The chemical problem at this site was how to cover a mixed surface: aromatic and aliphatic side chains on helices, one loop rich in charges, and another presenting proline and valine among polar groups. Burying nonpolar surface generally pays, but polar groups stripped of water need new partners. The target was a DinB family protein from Imperialibacter, and the binder was an 89-residue minibinder.

Target sequence: MTLKETISSYIRYNHWANERLTQWLQTSSNEVLYTETNASFASIDLTLQHMKNAQFFWYEVITEGDVKKLDETIKVKSIEAVIEELLRGSEKMVDTYTTFSEKQLAADINSPVMTRTRHDFIMHVINHNSYHRGQIITIARILGAVSNIPETDYETYFWDQETKAKE

Starting binder sequence: MNFKEFKAMLRVAQRRFQAVVDSKTMTGEEKAKQGRLHVRFLNYVEGKDTSRMTPAEQEEAKRLIREFKEYILRMIPIFEAQAERERAQ

All structures and binding outcomes here were predicted by a model, not measured. Each step edited the template, meaning the best binder so far.

## Step 1: Arg16Met

In silico, the Arg16Met variant's affinity fell far below the template's. On binder helix 1, Arg16 had hydrogen-bonded to target Thr115 and the Ser111 backbone while lying against Val113 and Met114. A methionine side chain cannot donate those bonds, but the variant could not be placed reliably on the target, so the cause remained uncertain. Arginine stayed.

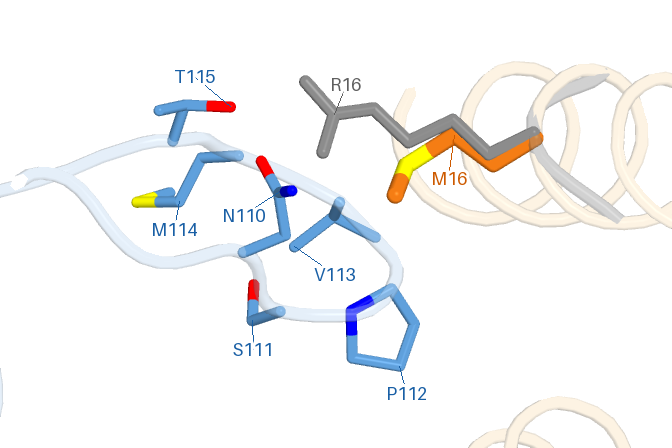
Arg16Met laid onto the earlier pose, with the old side chain gray, the new one orange and target residues Asn110 to Thr115 blue. Each close-up shows one of several predicted models, with close polar atoms joined by dashes; the discussion ignores those that don't recur across predictions.

## Step 2: Ala13Ile

Ala13Ile weakened predicted affinity for the target. Alanine on helix 1 had only grazed target Pro112 and Val113. Isoleucine packed against both, and binder Arg16 gained a hydrogen bond to the target's Pro112 backbone. More contact was therefore no guarantee of a better fit, perhaps because the larger side chain crowded the loop. The edit was dropped.

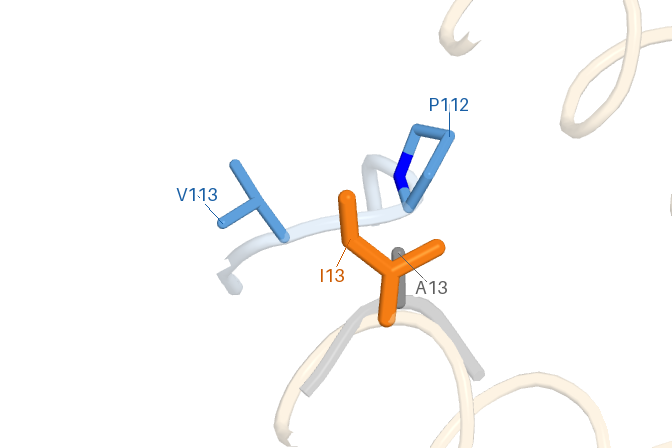
Ala13Ile beside target Pro112 and Val113.

## Step 3: Tyr44Ser

Once Tyr44Ser was in the sequence, computed affinity was much lower. From helix 2, tyrosine had covered target His50, Ala54, Phe57 and Trp58, and hydrogen-bonded to Trp58. Serine held no lasting contact, and binder Asp49 also lost touch with target Phe41. So small and polar a residue probably left this largely hydrophobic patch uncovered. Tyrosine was retained.

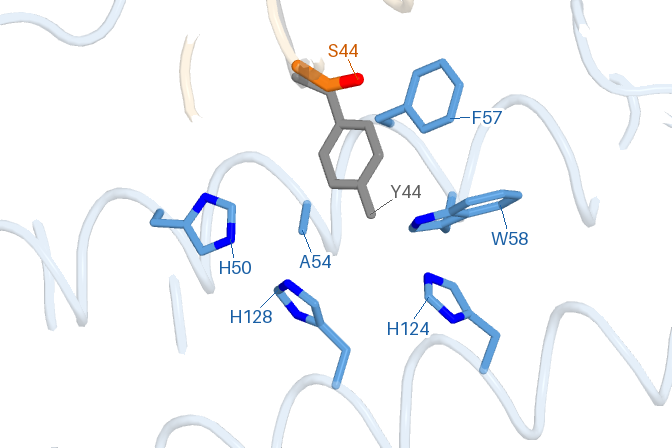
Tyr44Ser among target His50, Ala54, Phe57 and Trp58.

## Step 4: His38Tyr

The His38Tyr variant's modelled affinity improved over the template, and the edit was carried forward. Both rings at this helix 2 position rested on target Pro112. Elsewhere, binder Arg16 gained hydrogen bonds to target Asn110 and the Pro112 backbone, while binder Leu37 lost contact with target Phe57. Aromatic faces pair well with proline, so the larger ring may have seated that loop better.

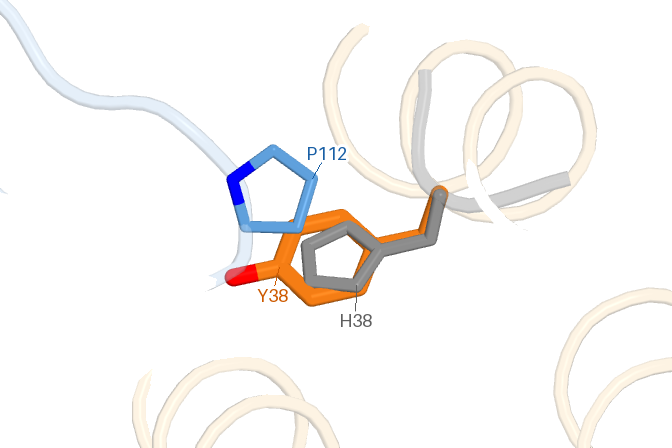
His38Tyr next to target Pro112.

## Step 5: Arg36Asn

As for Arg36Asn, it weakened predicted affinity and was not kept. Arginine on helix 2 had formed a salt bridge with target Asp66, bonded to the Val67 backbone and lain along Val67, Lys68 and Leu70, despite Lys68's like charge. Asparagine merely brushed target Lys69 and Leu70. Some contacts appeared elsewhere, but binder Arg16 lost hydrogen bonds. The short amide probably lacked the reach to cover this stretch.

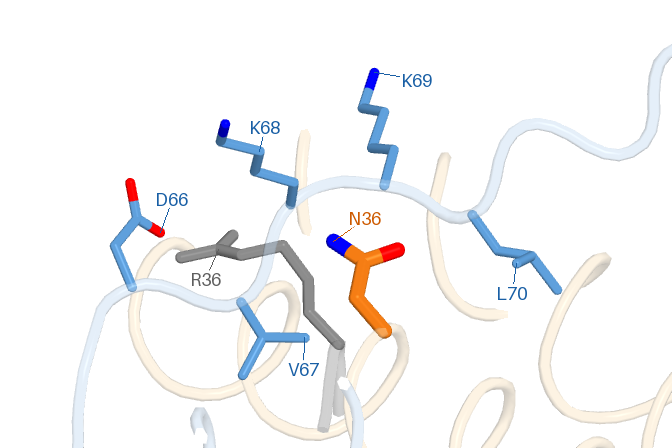
Arg36Asn alongside target Asp66 to Leu70.

## Step 6: Arg40Leu/Lys48Phe

With Arg40Leu/Lys48Phe in place, expected affinity was higher, and both edits joined the template. On helix 2, Arg40 had formed salt bridges with target Glu60 and Glu72. Leucine gave those up, kept the packing against Glu60 and Val67, and added Phe56, Phe57 and Thr73.

In the binder's loop, Lys48 had scarcely reached target Phe41, whereas phenylalanine lay against target His50. Binder Leu37 and Tyr44 also picked up target Phe57 and His50, respectively. Better nonpolar coverage plausibly outweighed the lost salt bridges, but neither edit could be credited alone.

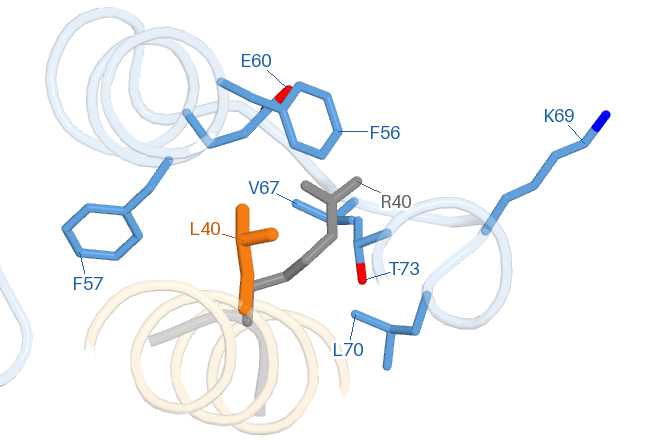
Arg40Leu with target Phe56, Phe57, Glu60, Val67 and Thr73.

## Step 7: Ala13Leu

In silico, the Ala13Leu variant's affinity declined sharply relative to the template. Alanine by now sat against target Pro112. Leucine reached Val113 as well, but binder Val12 lost that same partner, and binder Arg36 lost its packing on target Val67. Together with the isoleucine result, this suggested that the position had little room to spare. Alanine stayed.

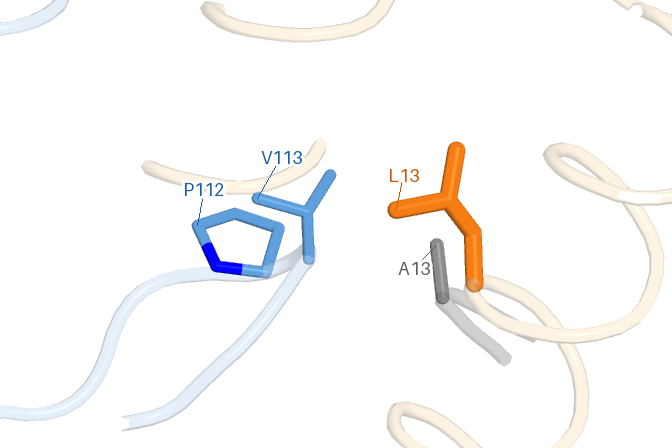
Ala13Leu beside target Pro112 and Val113.

## Step 8: Arg36Trp

Arg36Trp left predicted affinity about as it was, and the template stood. Tryptophan lost arginine's salt bridge and backbone hydrogen bond but spread across target Val67 through Leu70, with no positive charge next to Lys68. Binder Lys33 took over the bridge to target Asp66, releasing Glu64 and Gly65. Broad packing and a neighbour's help apparently compensated in a way that asparagine had not.

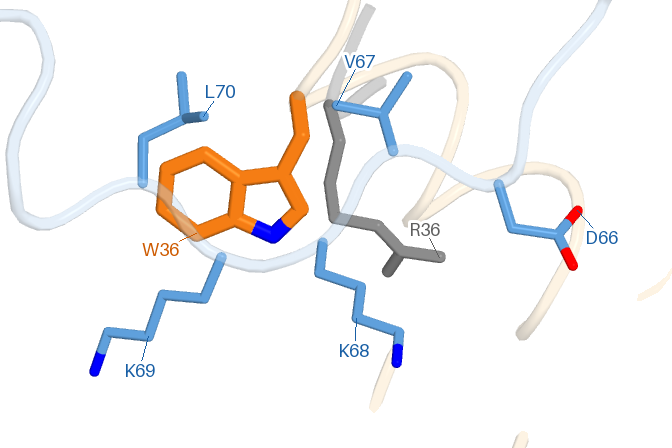
Arg36Trp alongside target Asp66 to Leu70.

## Step 9: Tyr44Leu

Once Tyr44Leu was in, computed affinity was essentially unchanged. Leucine kept target Ala54 and Phe57 and added Asn53, but gave up His50 and Trp58, including the hydrogen bond. Binder Asn43 gained a bond to the target's Leu70 backbone. Set against serine, this implied that hydrophobic bulk mattered more here than the hydroxyl. The template kept tyrosine.

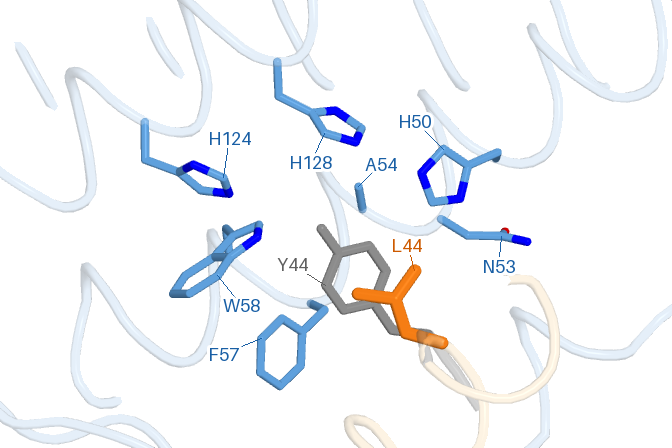
Tyr44Leu among target His50, Asn53, Ala54, Phe57 and Trp58.

## Step 10: Asp49Ala

The Asp49Ala variant's modelled affinity was on par with the template. Aspartate in the binder's loop had leaned on target Ser40 and Phe41, while alanine made no persistent contact. Those interactions evidently contributed little, and the edit was not adopted.

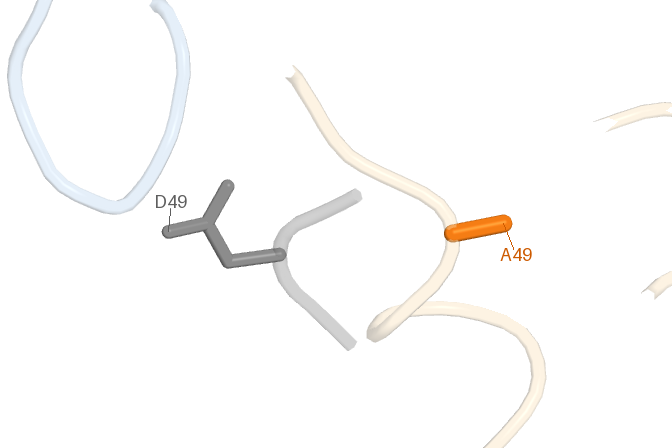
Asp49Ala, with the old binder laid onto the new pose and no target residue near enough to draw.

## Step 11: Arg36Tyr/Asp49Leu

The pair Arg36Tyr/Asp49Leu weakened predicted affinity and was discarded. Tyrosine still covered target Val67, Lys68 and Leu70 but lost arginine's polar bonds, and this time binder Lys33 formed no replacement bridge to target Asp66. Leu49 found no stable partner. Binder Phe48 gained target Phe41, while binder Leu37 lost target Phe57. The unreplaced salt bridge was a possible cause, although the two edits could not be separated.

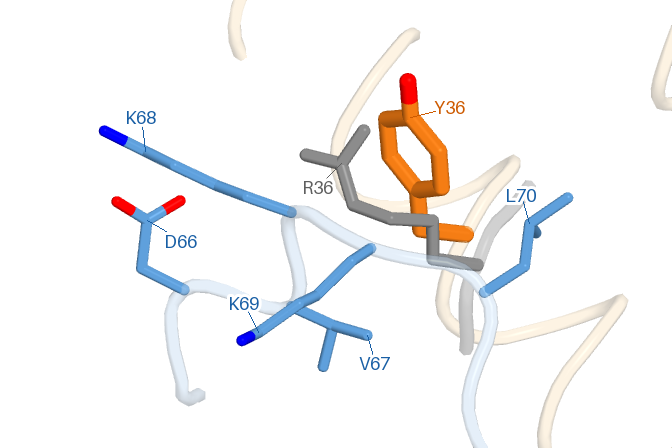
Arg36Tyr alongside target Asp66 to Leu70.

## Step 12: Asn43Arg/Asp49His

With Asn43Arg/Asp49His in the sequence, expected affinity stayed about the same. Asn43 on helix 2 had only skimmed target Leu70, Thr73 and Ile74, whereas arginine bonded to the Asp71 backbone. His49 kept aspartate's packing and added bonds to the backbone of target Ala39 and Ser40. Such hydrogen bonds may only repay the cost of displacing water. Neither edit was kept.

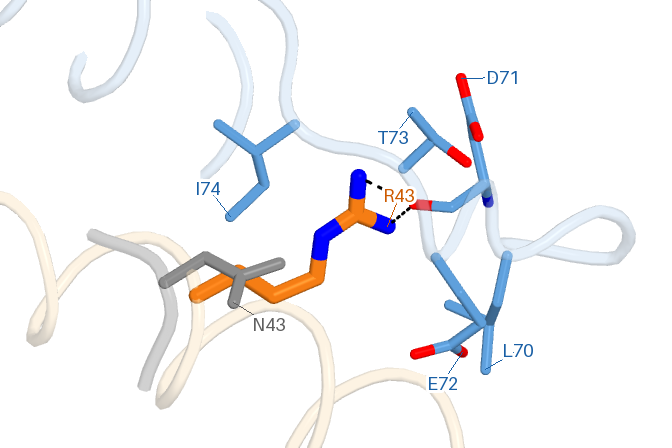
Asn43Arg near target Leu70 to Ile74.

## Step 13: Val12Met

In silico, the Val12Met variant's affinity roughly matched the template's. Both side chains on helix 1 touched target Val113, and methionine's extra length found no new partner. Valine remained.

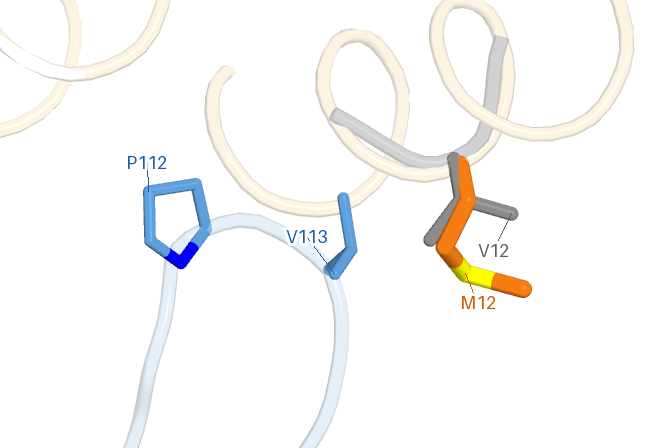
Val12Met beside target Pro112 and Val113.

## Step 14: Phe41Leu

Phe41Leu made no real difference to predicted affinity. The binder's phenylalanine on helix 2 had spanned target Phe57, Pro112 and Val113. Leucine held the first two, and binder Arg16 also lost contact with target Val113. A smaller hydrophobe seemed sufficient to link the target's helix and loop, but the template was left as it was.

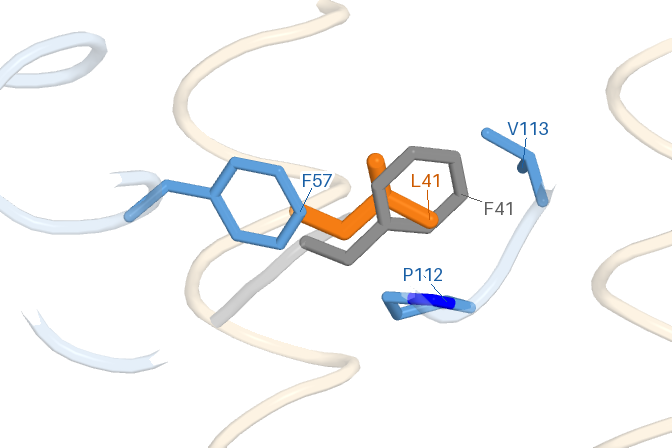
Phe41Leu with target Phe57, Pro112 and Val113.

## Step 15: Lys33Tyr

Once Lys33Tyr was introduced, computed affinity was about level. Lysine on helix 2 had bonded to the target's Glu64 backbone and touched Gly65 and Asp66. Tyrosine bonded instead to the backbone of Glu60 and Gly65 and extended the packing to Val67. Binder Arg36, however, lost its bridge to target Asp66, so gains and losses may have cancelled. Lysine stayed.

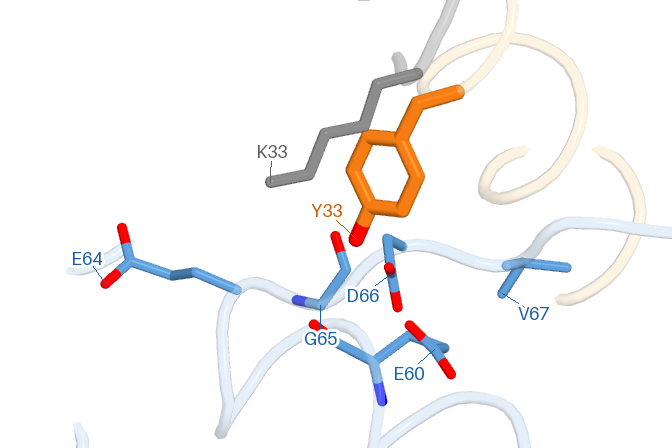
Lys33Tyr near target Glu60 and Glu64 to Val67.

## Step 16: Arg16Leu/Phe48Asn

The Arg16Leu/Phe48Asn variant's modelled affinity was comparable to the template's, and the pair was not adopted. Leu16 lost arginine's hydrogen bonds and hardly met target Ser111, Pro112 and Val113, while Asn48 only grazed target His50. Binder Arg36 also lost its bond to the target's Val67 backbone.

In return, binder Glu29 formed a salt bridge with target Lys68, the binder's Tyr44 backbone bonded to target His50, and binder Ser51 met target Ser40. These gains may have compensated, but the contacts did not clearly explain the contrast with Arg16Met. Arg16 was apparently dispensable in this background.

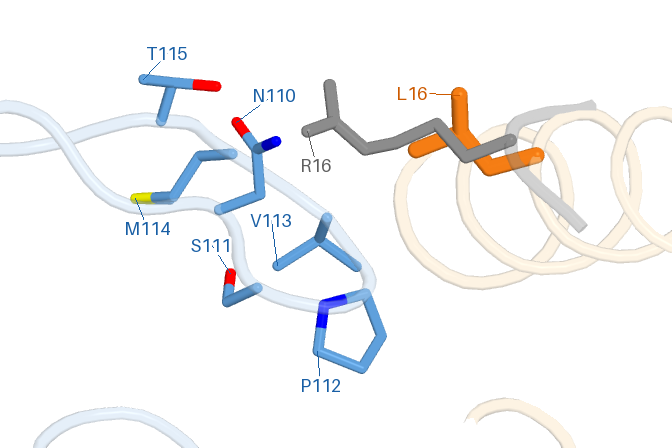
Arg16Leu alongside target Asn110 to Thr115.

## Step 17: Asn43Val

Asn43Val improved predicted affinity and entered the template. Where asparagine had made only glancing contacts, valine packed against target Asn53 and Ile74. The gain came even though binder Leu40 lost target Glu60 and binder Glu29 approached the like-charged target Asp66. A compact nonpolar group probably fitted this spot at less cost in lost hydration than an amide or arginine.

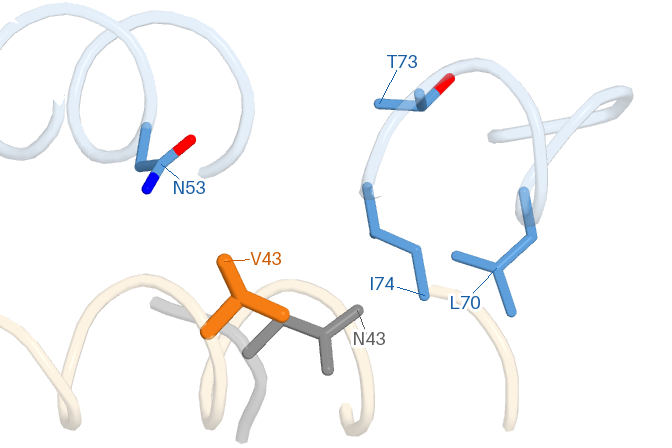
Asn43Val among target Asn53, Leu70, Thr73 and Ile74.

## What the predictions favored

The best design overall carried His38Tyr/Arg40Leu/Asn43Val/Lys48Phe. Its predicted binding ranked far above the starting binder's, and its interface was modelled with confidence.

Final binder sequence: MNFKEFKAMLRVAQRRFQAVVDSKTMTGEEKAKQGRLYVLFLVYVEGFDTSRMTPAEQEEAKRLIREFKEYILRMIPIFEAQAERERAQ

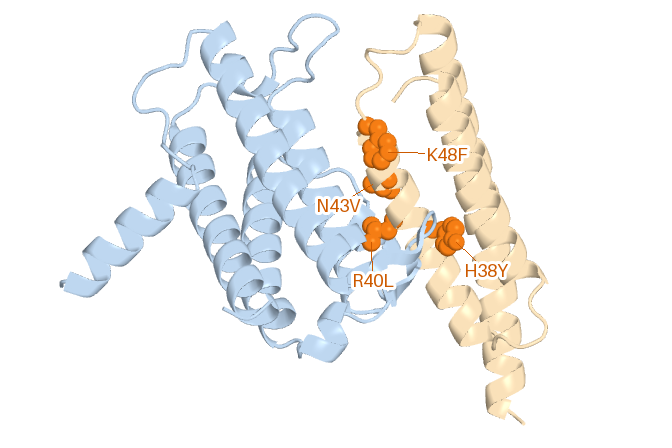
The final complex, with the target pale blue, the binder pale orange and side chains that differ from the start as orange spheres.

The predictions favored a hydrophobic face on binder helix 2, with Leu37, Leu40, Phe41 and Tyr44 gathered around target Phe57 and a compact Val43 against target Asn53 and Ile74. Leucine could stand in at binder position 41 or 44. Binder Leu40 and Phe48 were supported only as a pair.

At the target's Pro112 loop, the preferred binder residues were tyrosine at 38 and a small alanine at 13. Arginine was the safer choice at binder position 16, although its importance seemed to depend on context. Along target Asp66 to Leu70, binder position 36 did best with a large side chain, arginine or tryptophan, in designs where Asp66 kept a charged partner, though Lys33Tyr lost that bridge without a clear penalty. Binder positions 12, 33 and 49 tolerated change without benefit.

On the binder, the predictions argued against bulk at 13, methionine at 16, short polar residues at 36 or 44, and the Arg36Tyr/Asp49Leu combination. Overall, they favored well-fitted nonpolar coverage over simply adding hydrogen bonds or larger side chains.